# Substitutions in a minibinder against a putative 3-methyladenine DNA glycosylase

The target was a bacterial putative 3-methyladenine DNA glycosylase. Its site combined an aromatic-rich stretch of strand and loop with surrounding arginines.

Target sequence: MARLPRSFFARESVVLAPDLIGTRLVHRLADGTRLSGIIVEVEAYIGSEDRASHAFGGRRTARNEAMYAKAGTSYVYFTYGMHFCMNIVCAEEGVPQAVLLRALEPDTDSLETMRKNRGVESVRLLCAGPGRLCQALGIDRRLNGVDLCTSDELWLERAEAGQRKSERSRRVGIDSAGAWAKRLLRWTERGNVYISKPPDGMRLVSGNRNGSKNRKPA

Starting binder, 91 residues: EEEVTEEELKEILFEIFEEDNVDWIDPEEFNLERAVKTRAKYFSNFEGIEVTLEDLRNPDKLAELVEEIKKKAPDQSDFFEKLYKKVKKRR

Structure prediction before any mutation:
């Protein structure tokens, strides 16, 4: 088993985040079914000073308690009244840094189950978003606070050898975080079509249109 | 008070998503009934709160739901307060 060790996770979020690109997230269901995908988009949250973080100002609540756990702990929460998001806790225990998973490239063997979980046929629509990937993989609050280094249910693996290049951009949906919204704390795999949102300032290659003042949906 | 329609509720949800720069939820994919089922399942299973489509469409019921959420699941209250303000405005 090529499970990632705690030393992989026990680093600052800005160091861990790019290294997560190209690793495999695995959820083994109670019936033995394996659901998995390659991480292709992440965001770093850098602790109590980060105005975008759930732990801003040292905030510690029942919701975000997992952020203060040891590196390699999952932090799964329900948001917008409609979907789950999953983070990987990192850095030292008691230091609330985490990396949010925003998109996966689905593994072929998981497609049938992911389509059932998501209610869509298009592979691109399965895991291209933090809520989408959690729904596709069957990740919910039961998987909050899981030790990714020892769990029989949820873990990360090294994937196929070879470098996966990533690029940085601004985090999504945190405009209210002031200057923190401008920090380049999101990583996407270069050229990967399974990302949820292109890097800032980029247009999608051909077929992407700005026909109005509003953004064009993907 | 008068309920908002399902179409109005969808519009309100996408106003909130746009304000918060949540752009990975595609309006063409969005299914309100499924979204409400997901909400109901979460709140029943993890918070002991019942949530129905009628609760979200009716301003008086939504106000009561917001108060229950503030008490039992305060980490979920901000979204529902935003929702209440917009539903109340539309009536």

All structures and binding effects here were computed, and would need confirming by experiment. Each step changed binder residues in the parent sequence, the best design up to that point.

## Asn21Lys

The first step put lysine in place of Asn21, a loop residue resting on target Gly173. Scored against the target, the variant showed no clear change in predicted affinity and was not kept. Lysine only grazed Gly173, suggesting that this contact mattered little.

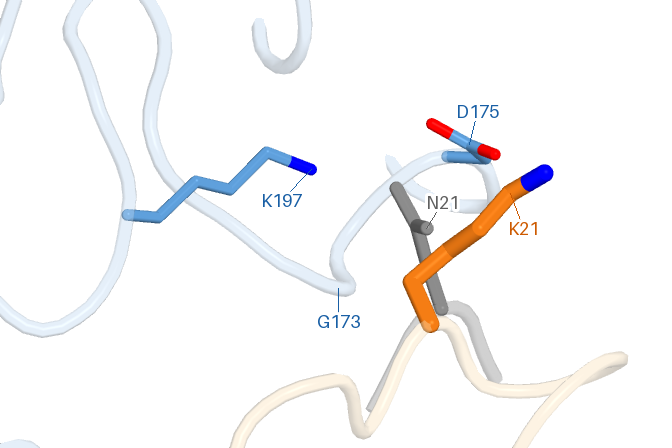
Lysine (orange) in place of Asn21 (gray), with target Gly173, Asp175 and Lys197 (blue). Dashes in these pictures mark polar contacts in a single prediction; the text counts only contacts that most of the models share.

## Thr38Phe, Phe43Tyr, Glu47Met

Helix 2 received phenylalanine in place of Thr38, tyrosine in place of Phe43 and methionine in place of Glu47. Thr38 and Phe43 had brushed target Phe78, while Glu47 formed a salt bridge with target Arg141. Relative to the parent sequence, predicted affinity was lowered. No reliable pose emerged, leaving crowding and the lost charge pair as guesses.

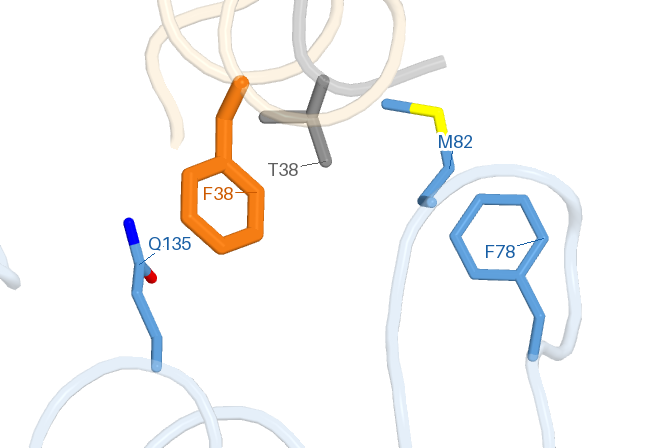
Phenylalanine in place of Thr38, with target Phe78, Met82 and Gln135.

## Glu29Tyr

Tyrosine went in place of Glu29, a loop residue salt-bridged to target Arg118 and Arg132. Modelled affinity was essentially unaltered, and glutamate stayed. The ring lay against target Leu125, perhaps compensating for the salt bridges.

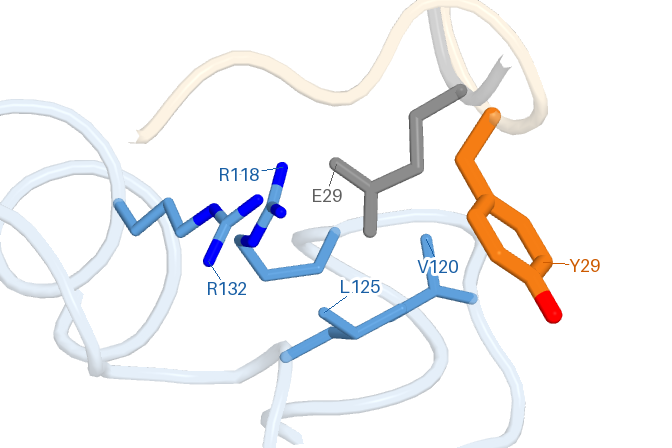
Tyrosine in place of Glu29, with target Arg118, Leu125 and Arg132.

## Arg39Met

This step put methionine in place of Arg39, which sat in helix 2 against target Gly81 and hydrogen-bonded to its backbone. The variant showed a large gain in predicted affinity and became the parent sequence.

Methionine still touched Gly81. Binder Ile16 gained packing and Asp20 a hydrogen bond with target Tyr80, while binder Asp23 switched its salt bridge from target Lys197 to Arg102. A flexible, uncharged side chain probably suited this largely nonpolar patch, where one hydrogen bond may not have repaid the cost of stripping water from arginine.

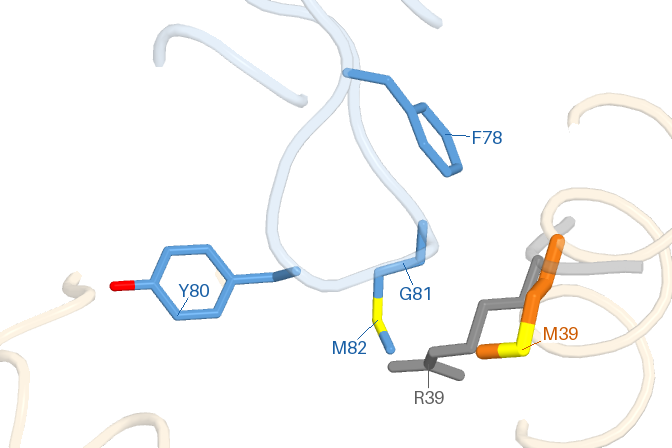
Methionine in place of Arg39, with target Phe78, Tyr80, Gly81 and Met82.

## Trp24His, Tyr42Trp, Phe80Leu

The binder took histidine in place of Trp24, tryptophan in place of Tyr42 and leucine in place of Phe80. On the target, loop residue Trp24 had covered His83 and Gly129 through Gly131, Tyr42 had met Phe78, Phe84 and Arg141, and binder Phe80 had touched Gly81. Predicted affinity fell sharply. The variant could not be placed confidently, though resizing these aromatic side chains plausibly spoiled their fit.

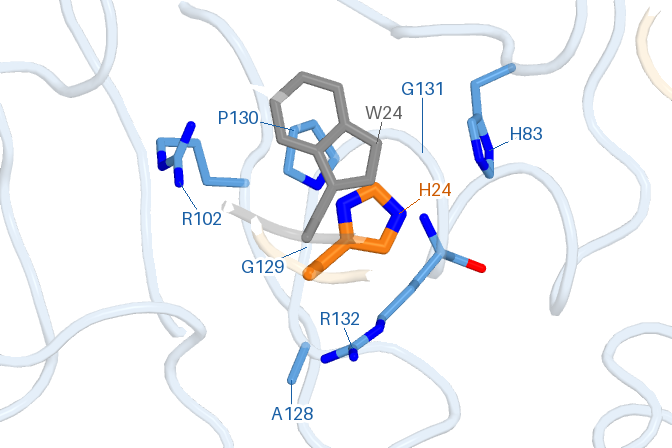
Histidine in place of Trp24, overlaid on the parent pose, with target His83, Pro130 and Arg132.

## Ile25Val

Valine went in place of Ile25, a loop residue leaning on target His83. Computed affinity was about the same, and isoleucine stayed. Valine preserved the contact, so the extra carbon seemed dispensable.

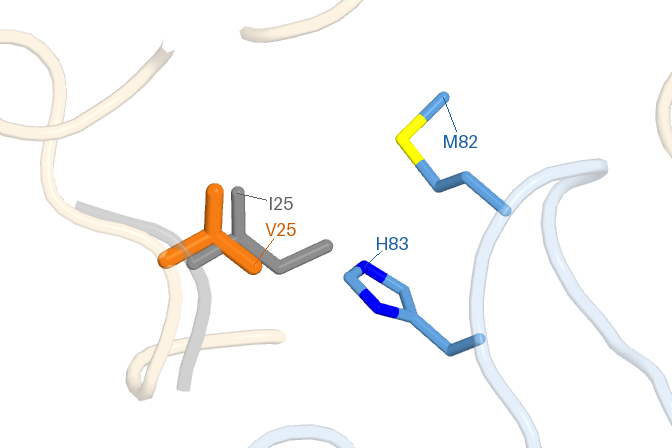
Valine in place of Ile25, with target Met82 and His83.

## Trp24Asp, Ile25Gln, Met39Tyr

This step put aspartate in place of Trp24, glutamine in place of Ile25 and tyrosine in place of Met39. The first two had touched target His83, and Met39 target Gly81. The result was a large loss in predicted affinity. All three newcomers made hydrogen bonds, but the pose shifted and binder Phe46 and Glu47 lost target Arg141. The new polar contacts apparently could not replace the original fit.

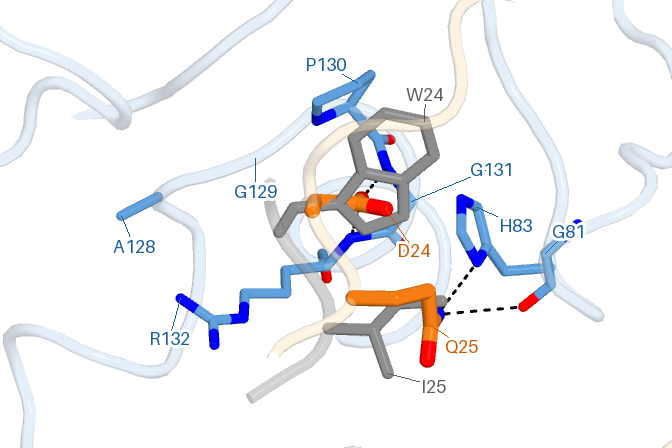
Aspartate in place of Trp24 and glutamine in place of Ile25, with target Gly81, His83 and Pro130.

## Trp24His, Met39Leu, Phe46Gln

Next came histidine in place of Trp24, leucine in place of Met39 and glutamine in place of Phe46, whose target partners included Pro130, Gly81 and Arg141, respectively. Against the parent sequence, expected affinity was greatly lowered. Lost aromatic surface was a possible cause, but there was no dependable pose to check.

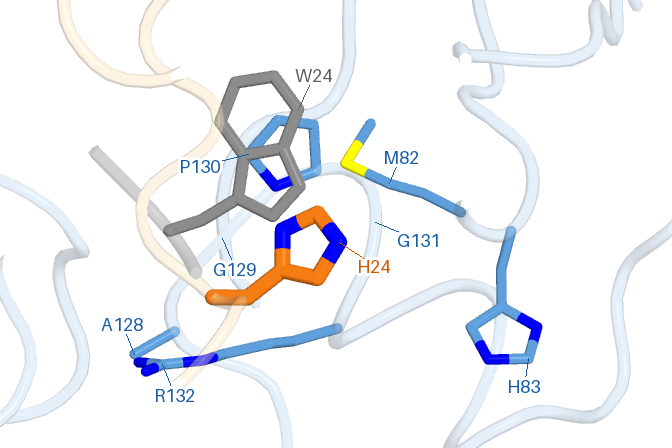
Histidine in place of Trp24, with target Met82, His83 and Pro130.

## Leu13Ile, Ile16Arg, Phe79Leu

Helix 1 received isoleucine in place of Leu13 and arginine in place of Ile16, and helix 5 leucine in place of Phe79. Leu13 had contacted target Met82, and the others target Tyr80. Predicted affinity was severely compromised. Arg16 bonded to the Tyr80 backbone, but Ile13 scarcely reached Met82 and Leu79 lost target Gly81. Looser packing and a charge beside this patch may both have contributed.

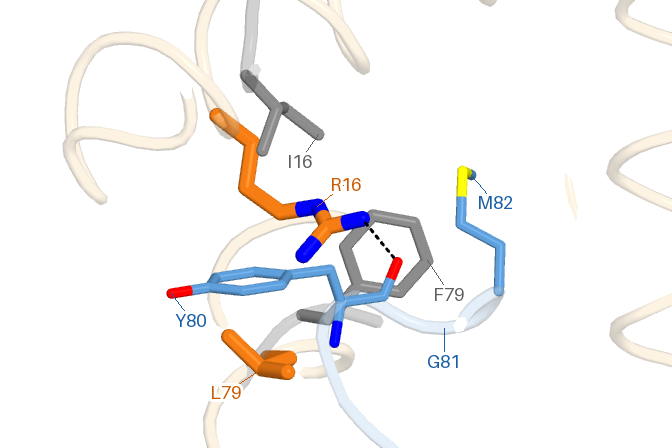
Leucine in place of Phe79 and arginine in place of Ile16, with target Tyr80, Gly81 and Met82.

## Phe14Lys, Arg34Lys, Thr38Lys

Lysine went in place of Phe14, Arg34 and Thr38, all helical. Phe14 had no lasting target contact, Arg34 bonded to the backbone of target Asn117, and Thr38 touched target Met82. The variant showed a loss in computed affinity. Lys34 made no steady contact and Lys38 only skimmed the surface; the arginine-rich site may also have disfavored added positive charge.

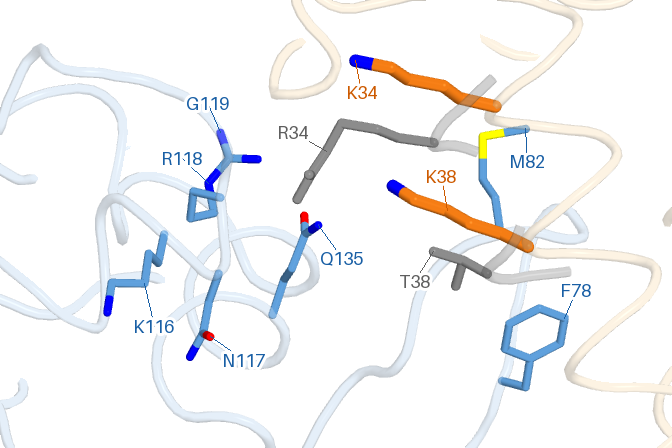
Lysine in place of Thr38 and Arg34, with target Phe78, Met82 and Asn117.

## Ser44Glu, Phe46Tyr, Gln76Phe

This step put glutamate in place of Ser44, tyrosine in place of Phe46 and phenylalanine in place of Gln76. Ser44 had no steady partner, Phe46 lay on target Arg141, and Gln76 in helix 5 hydrogen-bonded to the backbone of target Phe78. Predicted affinity dropped far below that of the parent sequence. Both new rings kept their positions' packing, but Phe76 could not form the hydrogen bond, one plausible cause.

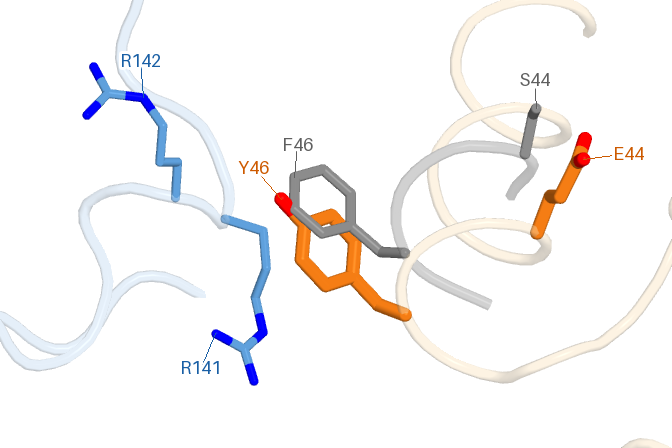
Tyrosine in place of Phe46 and glutamate in place of Ser44, with target Arg141 and Arg142.

## Trp24Glu, Met39His, Tyr42Met

The binder took glutamate in place of Trp24, histidine in place of Met39 and methionine in place of Tyr42, which had packed around target Pro130, Gly81 and Phe78, respectively. Modelled affinity was heavily compromised. No trustworthy pose remained, possibly because too much nonpolar packing disappeared at once.

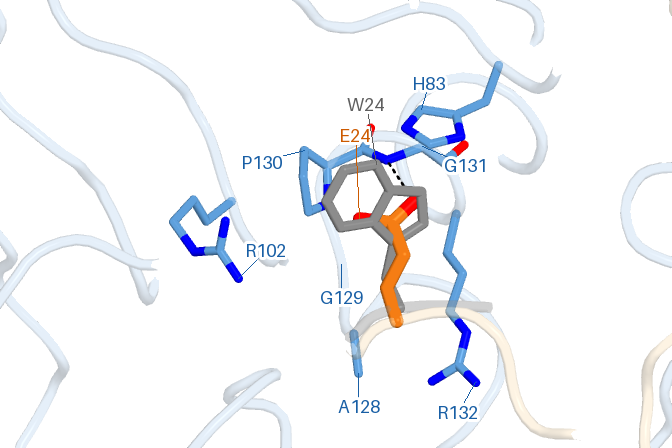
Glutamate in place of Trp24, with target His83, Pro130 and Arg132.

## Phe17Tyr, Asn21Lys, Ala35Gly

Next came tyrosine in place of Phe17, lysine in place of Asn21 and glycine in place of Ala35. Phe17 in helix 1 had touched target Tyr80 and Met82, Asn21 had hydrogen-bonded to target Asp175, and Ala35 in helix 2 had met Met82. The variant gained predicted affinity and became the parent sequence.

Tyr17 hydrogen-bonded to the Tyr80 backbone, and Lys21 formed a salt bridge with Asp175. Gly35 hardly reached Met82, perhaps making room for binder Met39, which now packed there. No substitution could take sole credit, and Lys21 alone had been neutral in the starting design.

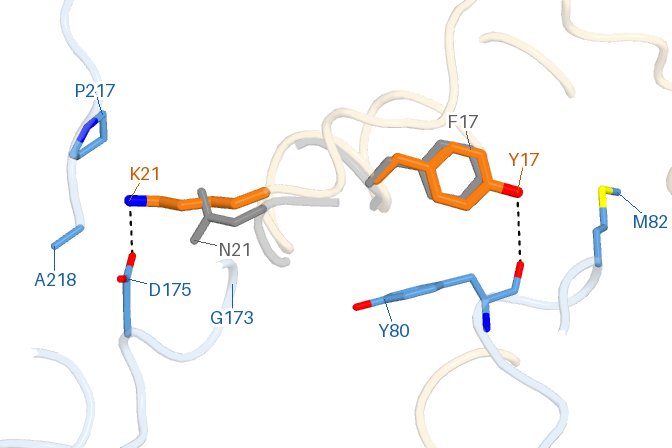
Lysine in place of Asn21 and tyrosine in place of Phe17, with target Tyr80, Met82 and Asp175.

## Ile25Phe, Met39Ala, Phe46Tyr

This step put phenylalanine in place of Ile25, alanine in place of Met39 and tyrosine in place of Phe46. Ile25 had touched target His83, Met39 target Phe78, Gly81 and Met82, and Phe46 target Arg141 and Arg142. Expected affinity was lowered steeply. Both rings stayed in contact, but alanine fell almost out of reach, making lost methionine packing the likeliest explanation.

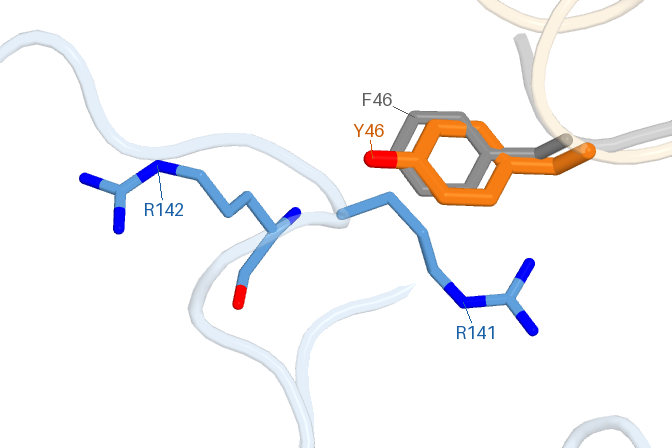
Tyrosine in place of Phe46, with target Arg141 and Arg142.

## Phe46Tyr

Tyrosine alone went in place of Phe46, which lay against target Arg141 and Arg142. Predicted affinity was effectively unaltered, and phenylalanine stayed. Tyr46 bonded to the Arg142 backbone while binder Tyr42 lost its hydrogen bond to Arg141, perhaps an even trade. This pointed to positions 25 or 39 for the preceding loss.

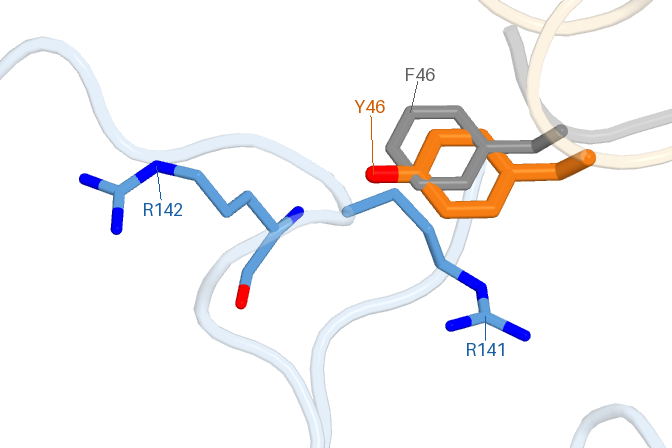
Tyrosine in place of Phe46, with target Arg141 and Arg142.

## The design with Tyr17, Lys21, Gly35 and Met39

The best design carried methionine in place of Arg39, tyrosine in place of Phe17, lysine in place of Asn21 and glycine in place of Ala35. Its interface was confidently modelled, and its predicted binding was far better than at the start.

Final sequence: EEEVTEEELKEILFEIYEEDKVDWIDPEEFNLERGVKTMAKYFSNFEGIEVTLEDLRNPDKLAELVEEIKKKAPDQSDFFEKLYKKVKKRR

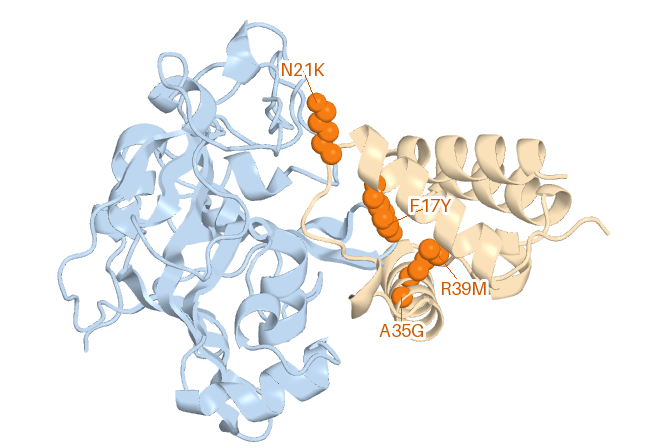
The final complex, with the target pale blue, the binder pale orange and substituted side chains as orange spheres.

The predictions favored nonpolar packing around target Phe78, Tyr80, Gly81 and Met82, most clearly methionine over arginine at binder position 39. Combined substitutions suggested keeping Trp24 against target His83 and Pro130, Tyr42 against target Phe78 and Phe84, and binder Phe79 and Phe80 over target Gly81. They also supported backbone hydrogen bonds from binder Tyr17 and Gln76, and salt bridges from Lys21 and Glu47. Position 46 accepted phenylalanine or tyrosine, and position 25 isoleucine or valine.

The changes to avoid, all inferred from combinations, were smaller polar residues at position 24, alanine at 39, positive charge at 16 or 38, and hydrogen bonds gained at the expense of close packing.